The binder covers a largely helical surface of the toxin Doc from Streptomyces, where nonpolar side chains and a tryptophan lie among charged residues and adjoining loops.

Target sequence, possibly one domain of the protein: MTCVYLSAEDVVGIARSARGHALLVHDLGLVAEAAYRPSSAHSGKDVYPSVVEKAAALLQSLAYRRPFVDRNKRTAWLSCVTFLAMNGVQLRPDIDAAERLVVAVATGETDEVEVIARGLRELISSDVS

Starting minibinder, 63 residues: DEEREEFREDLREILKESLEARGISPEEAEKIVERIVSEVMEKFDMLEDFSKHTSPFDKRILD

Predicted starting complex, target first:
């Protein structure tokens, strides 16, 4: 099964809708880079081999690099969730864990994609243990 | 509210176009889109709860 990616246009569409009014883009190039990053390859090999690592890269690129004037955390969260959902991955609605992860990414406290992916993996839907 | 509904409709259109471009029939795409939209809207609704679960003093900072 081939991974489904969000285009820069898709990310802008999500950002505009999540803001609820006129979208203010700080740097459209950063939006394009964020949309591209999950599909990055080096010597024909994916830089982010799993769907969850790809989602982590997308989340980081939007939340930390802040391509929009505001609402970058919100946009990053919704883009990440949309990407995962399109690829068959669902997250538990754990508000506190999700907030902690997104804030840690946005501030740079968590700056490695593999660590971010671990945080996302902990949120993947599972039965109550 | 108006923001939530606009987001839902925009997301539906984005996903539908993506799936149809991959050769999924419009009928099947609609079913898949509704499932994905349901998942994403739950997480959209969490954003309001983010604000409520954050300290009142920190509420404005999170946006």
């Amino acid at each position: 099964m081939t991974c489904v990616y969000l285009s820069a246009e898709d990310v802008v569409g999500i950002a505009r809708s999540a803001r609820g009014h006129a979208l203010l883009v700080h740097d459209l190039g950063l939006v394009a880079e964020a949309a591209y990053r999950p599909s990055s390859a080096h010597s024909g090999k994916d830089v982010y081999p799993s769907v969850v690592e790809k989602a982590a890269a997308l989340l980081q690129s939007l939340a930390y690099r802040r391509p929009f004037v505001d609402r970058n955390k919100r946009t990053a969260w919704l883009s990440c969730v949309t990407f995962l959902a399109m690829n068959g991955v669902q997250l538990r609605p754990d508000i506190d864990a999700a907030e902690r992860l997104v804030v840690a990414v946005a501030t740079g406290e968590t700056d490695e994609v593999e660590v971010i992916a671990r945080g996302l993996r902990e949120l993947i839907s599972s039965d109550v243990s | 509210d108006e923001e939530r509904e606009e987001f839902r409709e925009d997301l539906r259109e984005i996903l539908k176009e993506s799936l149809e471009a991959r050769g999924i029939s419009p009928e099947e795409a609609e079913k898949i889109v509704e499932r994905i939209v349901s998942e994403v809207m739950e997480k959209f609704d969490m954003l309001e709860d983010f604000s409520k679960h954050t300290s009142p003093f920190d509420k404005r900072i999170l946006d």

All structures and outcomes here come from comparing computed predictions, and none is measured. The starting design is the first running best. Its helix 1 runs past target Ser17, Gly13 and Val4, while helix 2 lies across target Trp77, Leu78, Val81 and the loop around Pro93.

If K43H and D63N are engineered into this binder, the target is predicted to find it a tighter partner. In helix 2, His43 keeps the lysine's packing against target Trp77, Val81 and Leu91 and its hydrogen bond to the Leu91 backbone. The ring also hydrogen-bonds to target Trp77 and reaches Pro93, suggesting a snugger fit. Binder Glu48 gains a salt bridge to target Arg74, while the binder's last residue remains peripheral. Both mutations carry forward.

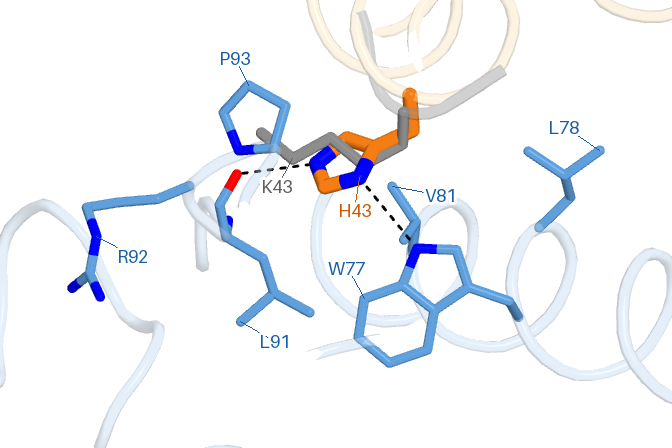
K43H among target Trp77, Val81, Leu91 and Pro93, with the old side chain gray, the new one orange and target residues blue. Here and below, any dashes link polar atoms that lie close in one sampled model; the description keeps to bonds found in a majority of the models.

With F44Y and E48R in place, the modelled target is engaged about as well as by the running best. Binder Tyr44 rests against target Leu78, which the phenylalanine only grazed, but reversing the charge at binder position 48 removes the bridge to target Arg74. The effects may cancel, or both may be small. Neither mutation is kept.

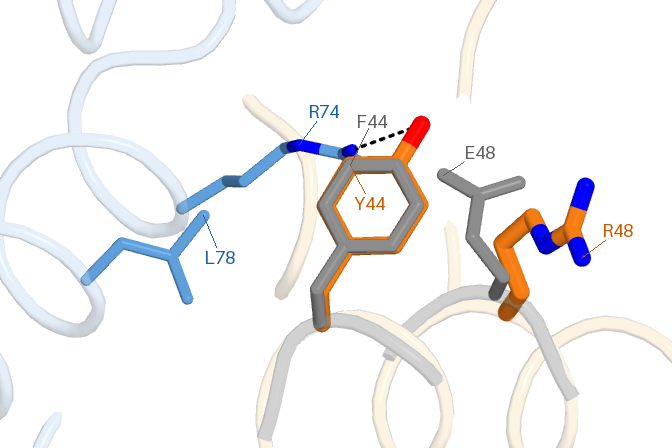
F44Y and E48R beside target Arg74 and Leu78.

V40H and E48T render the binder far less sticky in the model. Binder Val40 sat against target Thr82 and binder Glu48 paired with target Arg74, but this candidate cannot be placed reliably. Since losing that salt bridge was tolerated before, suspicion falls on a bulky, polar histidine in the valine's place.

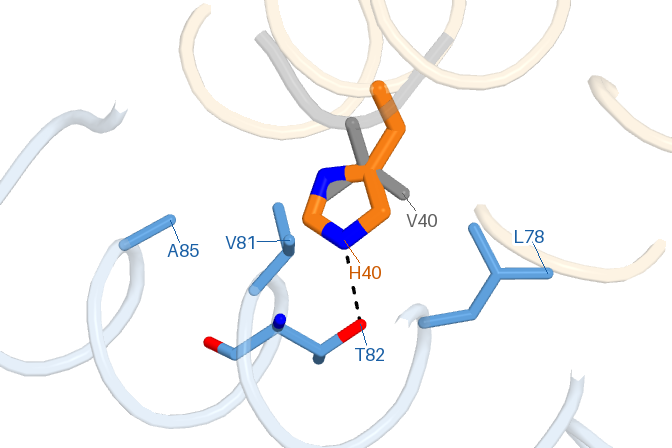
V40H near target Leu78, Val81, Thr82 and Ala85.

The prediction for N18S's reverse, S18N, together with L62W is better binding. In helix 3, Leu62 only brushed target Val69 and Asp70, whereas the tryptophan nestles among target Lys73, Arg74, Trp77, Ile95, Ala98, Glu99 and Val102. In helix 1, Asn18 turns the serine's glancing contacts into hydrogen bonds with target Asp10 and the Tyr5 backbone, plus packing on Met86. Burial of the large ring and the new polar pairing could each contribute, and both mutations carry forward.

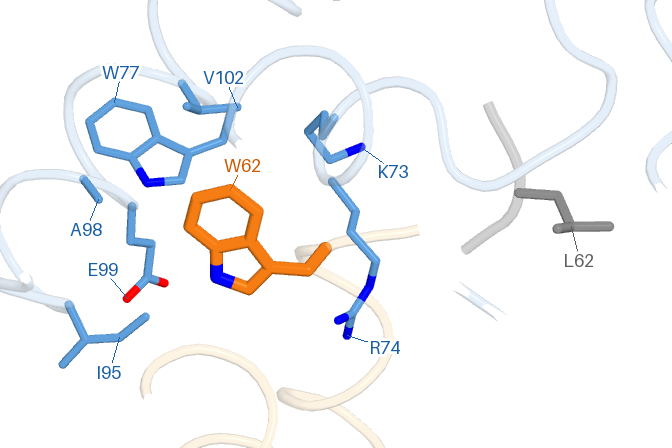
L62W among target Lys73, Arg74, Trp77, Ile95 and Glu99, with the old binder laid onto the new pose.

In simulations of the complex, the candidate with F7Q, L11P, R22K and I36L binds far less favorably than the running best. No dependable pose emerges. Previously, binder Phe7 touched target Ser17, Ala18 and Leu78, binder Arg22 met target Val4, and binder Ile36 covered target Ala85 and Met86. Binder Leu11 made little contact, but proline lacks a backbone NH and may disrupt helix 1.

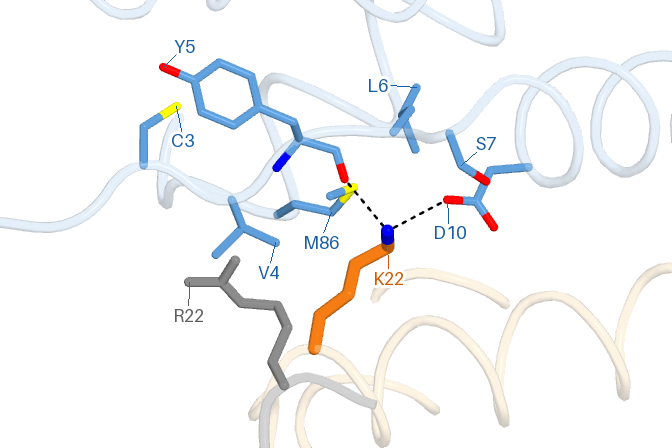
R22K near target Val4, Tyr5 and Asp10.

The set E3D, E6R, L15V and R22Q is worth a look, because it improves predicted binding. Binder Val15 and Gln22 retain their predecessors' contacts with target Met86 and Val4, while binder Asp3 and Arg6 only skim the surface. Binder Leu11, Asn18 and Val40 gain packing on target Thr82, Val4 and Val81, respectively, although the bond to target Tyr5 goes. Helix 1 may settle differently, but no single contact explains the gain. All four mutations carry forward.

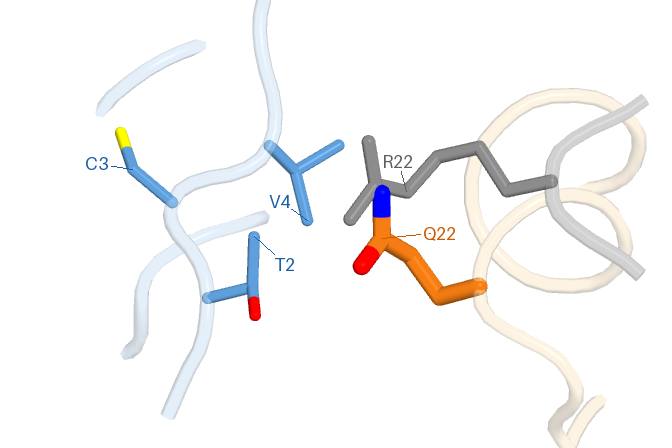
R22Q beside target Thr2, Cys3 and Val4.

If F7A, D10E, H43G and F50Y are introduced, the target is expected to find the binder a much looser partner. Binder Ala7 cannot reach target Ile14 and Leu78 as the phenylalanine did, and binder Gly43 gives up the histidine's network around target Trp77. Binder Glu10 still hydrogen-bonds to target Ser17, and binder Tyr50 adds a bond to target Glu99, apparently too little to replace two packed rings.

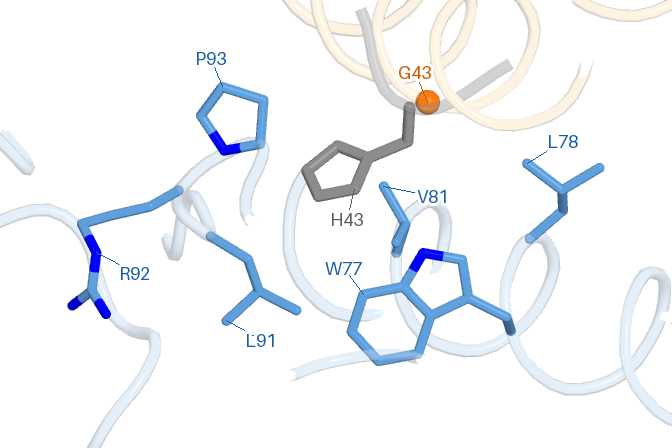
H43G among target Trp77, Leu78, Val81 and Leu91.

With H43N, M46A, L47I and S55G in place, computed engagement is worse than for the running best. Binder Asn43 still touches target Val81 and Pro93 but loses the hydrogen bonds to Trp77 and Leu91. Binder Ala46 keeps target Ile95 and lets go of Pro93 and Asp94. Binder Ile47 preserves the leucine's contacts and loop position 55 stays off the target, so the shortened side chains at 43 and 46 are the likelier cause.

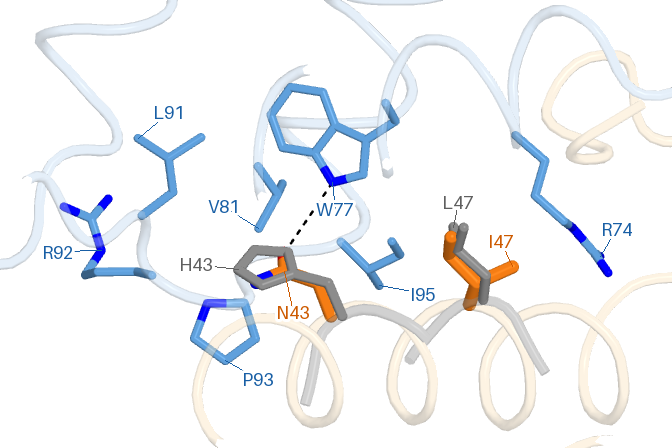
H43N and L47I near target Arg74, Trp77, Val81 and Pro93.

M46I and F50A leave the modelled binder about as sticky as before. Both helix 2 positions still touch target Ile95, and binder Ile46 retains target Pro93 while losing Asp94. Binder Trp62 gains a hydrogen bond to target Glu99. The ring at binder position 50 seems dispensable in this pairing, but the running best stands.

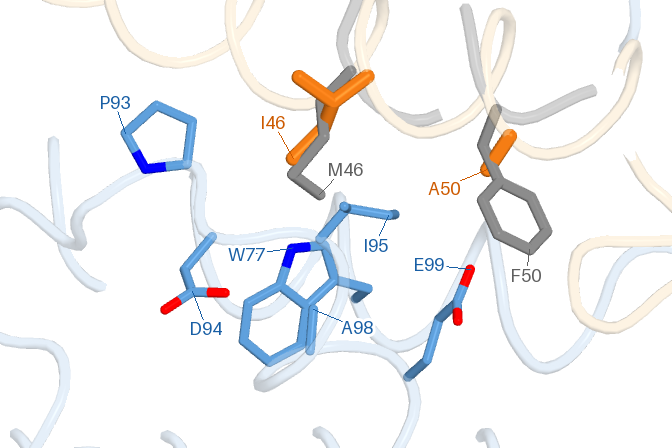
M46I and F50A beside target Pro93, Asp94 and Ile95.

For D3Q, F7Q, I36M and E42M, the prediction is far worse binding. Binder Gln7 keeps target Ser17 but loses Ile14 and Leu78, nonpolar partners that an amide probably suits poorly. In helix 2, Met36 loses target Ala85, and Met42 has only a faint version of the glutamate's contact with target Pro93. Binder position 3 remains marginal.

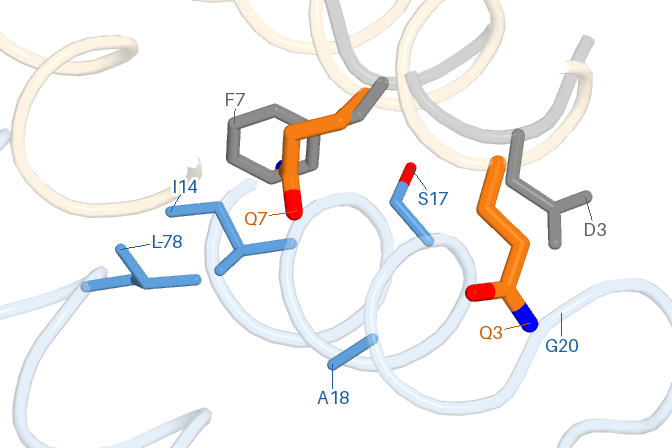
F7Q and D3Q near target Ile14, Ser17, Gly20 and Leu78.

In simulations, the candidate with V15Y and E39Y binds far less favorably than the running best. Both tyrosines add contacts: binder Tyr15 hydrogen-bonds to target Thr82, and binder Tyr39 spreads beyond target Gln90 onto Val81, Ala85 and Leu91. Yet binder Phe7, Leu11 and Asn18 lose target Leu78, Thr82 and Val4, respectively. The added bulk may prop helix 1 away, so local gains can mislead.

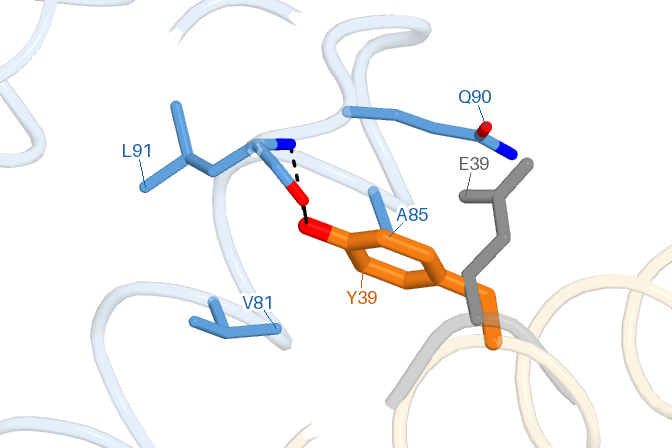
E39Y among target Val81, Ala85, Gln90 and Leu91.

The set F7W, V40K, F50I and I61L deserves a look, because it sharply impairs predicted binding. The pose is too uncertain to read new contacts. Binder Val40 lay against target Val81 and Thr82, where lysine would plausibly bury a charge. Enlarging binder Phe7, or reshaping the side chains that met target Ile95 and Glu99, may also matter.

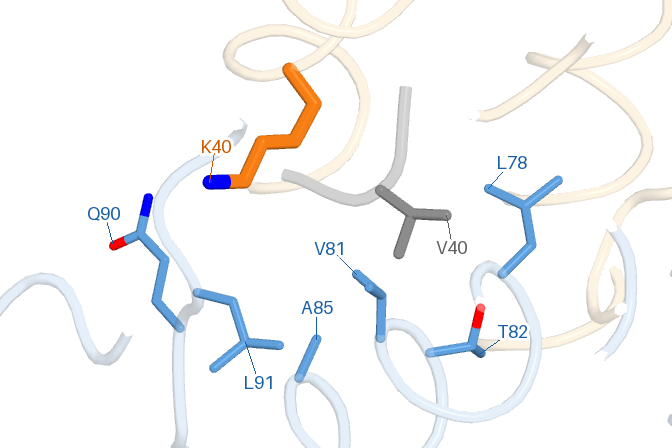
V40K near target Val81 and Thr82, with the candidate laid onto the earlier design's pose.

If F7M, N18R, E48K and N63E are built in, the binder is predicted to become a looser partner. Binder Arg18 and Glu63 trade hydrogen bonds for salt bridges, with target Asp10 and Arg71, respectively. However, binder Met7 loses target Ile14 and Leu78, and binder Lys48 cannot pair with the like-charged target Arg74. The new ion pairs apparently fail to cover these losses.

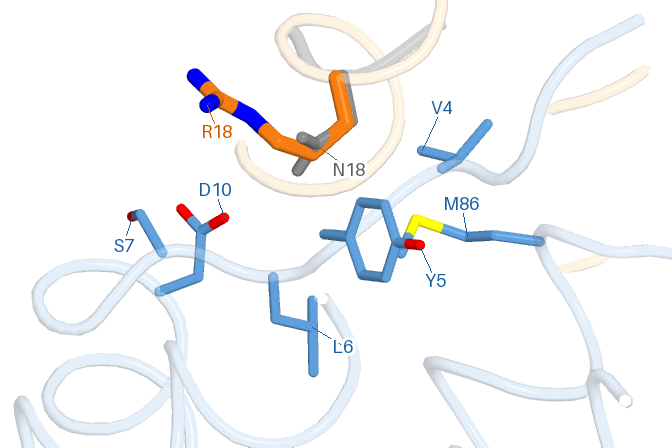
N18R beside target Val4, Asp10 and Met86.

With N18M and V40L in place, the modelled target is engaged far worse than by the running best. Binder Met18 touches target Asp10 without the asparagine's hydrogen bond. Binder Leu40 keeps the valine's partners, but binder Leu11 and Phe44 lose their packing on target Thr82 and Leu78. Crowding by the larger leucine, the missing bond, or both could be responsible.

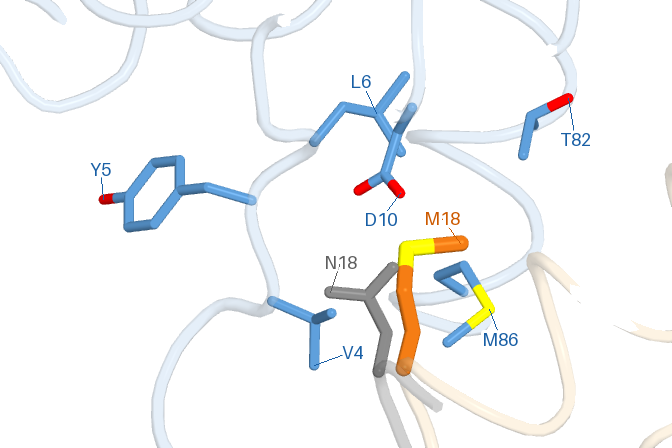
N18M near target Leu6, Asp10 and Met86.

D10E and F44V render the binder less sticky in the model. The longer binder Glu10 shifts to target Gly13, giving up the aspartate's hydrogen bond and packing with Ser17. Binder Val44 still meets target Leu78, though a small, beta-branched residue may cover it less fully and support helix 2 less well.

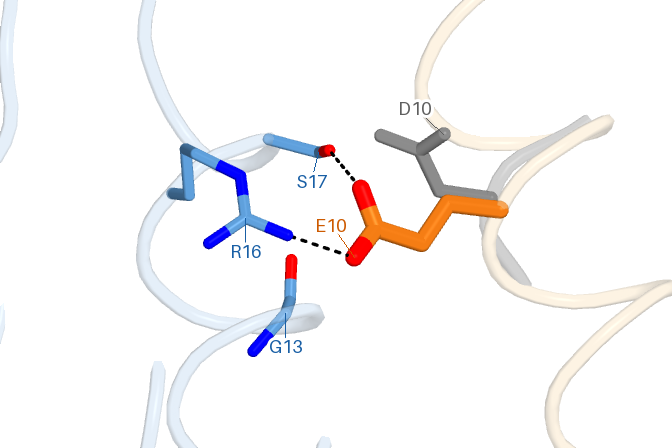
D10E beside target Gly13, Arg16 and Ser17.

For D10E and N63D, predicted binding is about unchanged, and neither is kept. Binder Glu10 again loses the hydrogen bond to target Ser17. Binder Asp63 converts a hydrogen bond with target Arg19 into a salt bridge and adds backbone bonds to target Arg71, Asn72 and Lys73. Either these offset a cost of D10E, or F44V was the previous candidate's main liability.

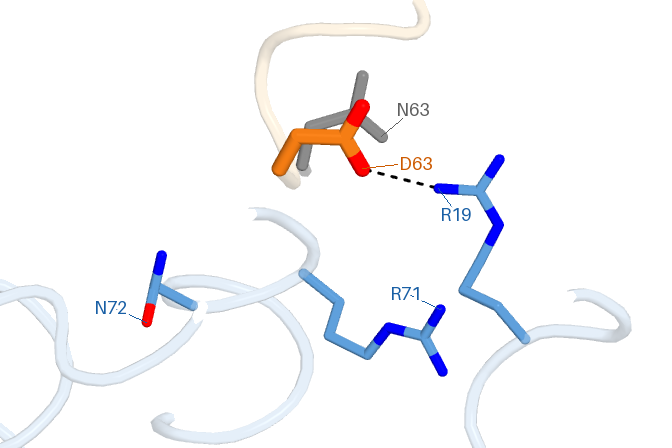
N63D near target Arg19, Arg71 and Asn72.

In simulations, the candidate with H43R and F44K binds far less favorably than the running best and has no trustworthy placement. Rings that lay against target Trp77 and Leu78 become flexible cations, probably a poor match for a nonpolar patch next to target Arg74.

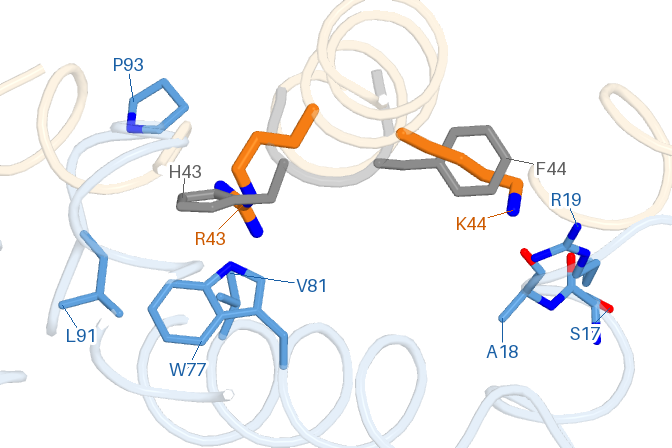
H43R and F44K with target Ser17, Trp77, Val81 and Leu91, the candidate laid onto the earlier design's pose.

The best design overall carries E3D, E6R, L15V, S18N, R22Q, K43H, L62W and D63N. Its interface is modelled with confidence, and it is predicted to bind far better than the start.

Final sequence: DEDRERFREDLREIVKENLEAQGISPEEAEKIVERIVSEVMEHFDMLEDFSKHTSPFDKRIWN

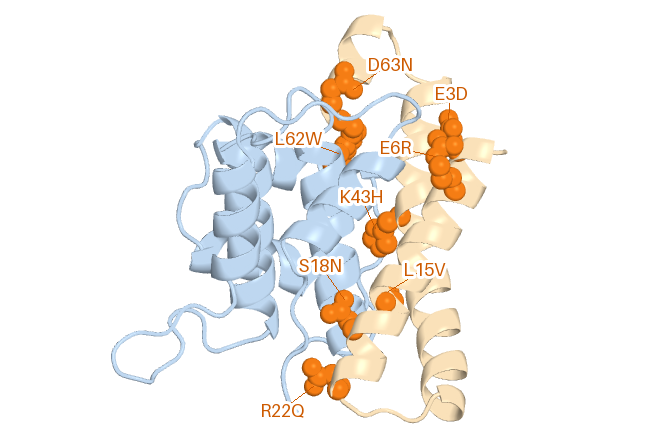
The final complex, with the target pale blue, the binder pale orange and side chains that differ from the start as orange spheres.

The predictions favor three well-seated binder rings: Phe7 against target Ile14 and Leu78, His43 hydrogen-bonded between target Trp77 and the Leu91 backbone, and Trp62 among target Arg74, Trp77 and Ile95. They also favor a compact hydrogen-bonding residue, asparagine, at binder position 18 facing target Asp10, valines at binder positions 15 and 40, and an aromatic at 44. Binder positions 46, 48, 50 and 63 appear more forgiving. Because mutations always came in groups, these preferences are inferences. The models disfavor replacing binder Phe7 or His43, adding bulk at 15 or 40, putting charge against the target's nonpolar center, and placing proline within helix 1.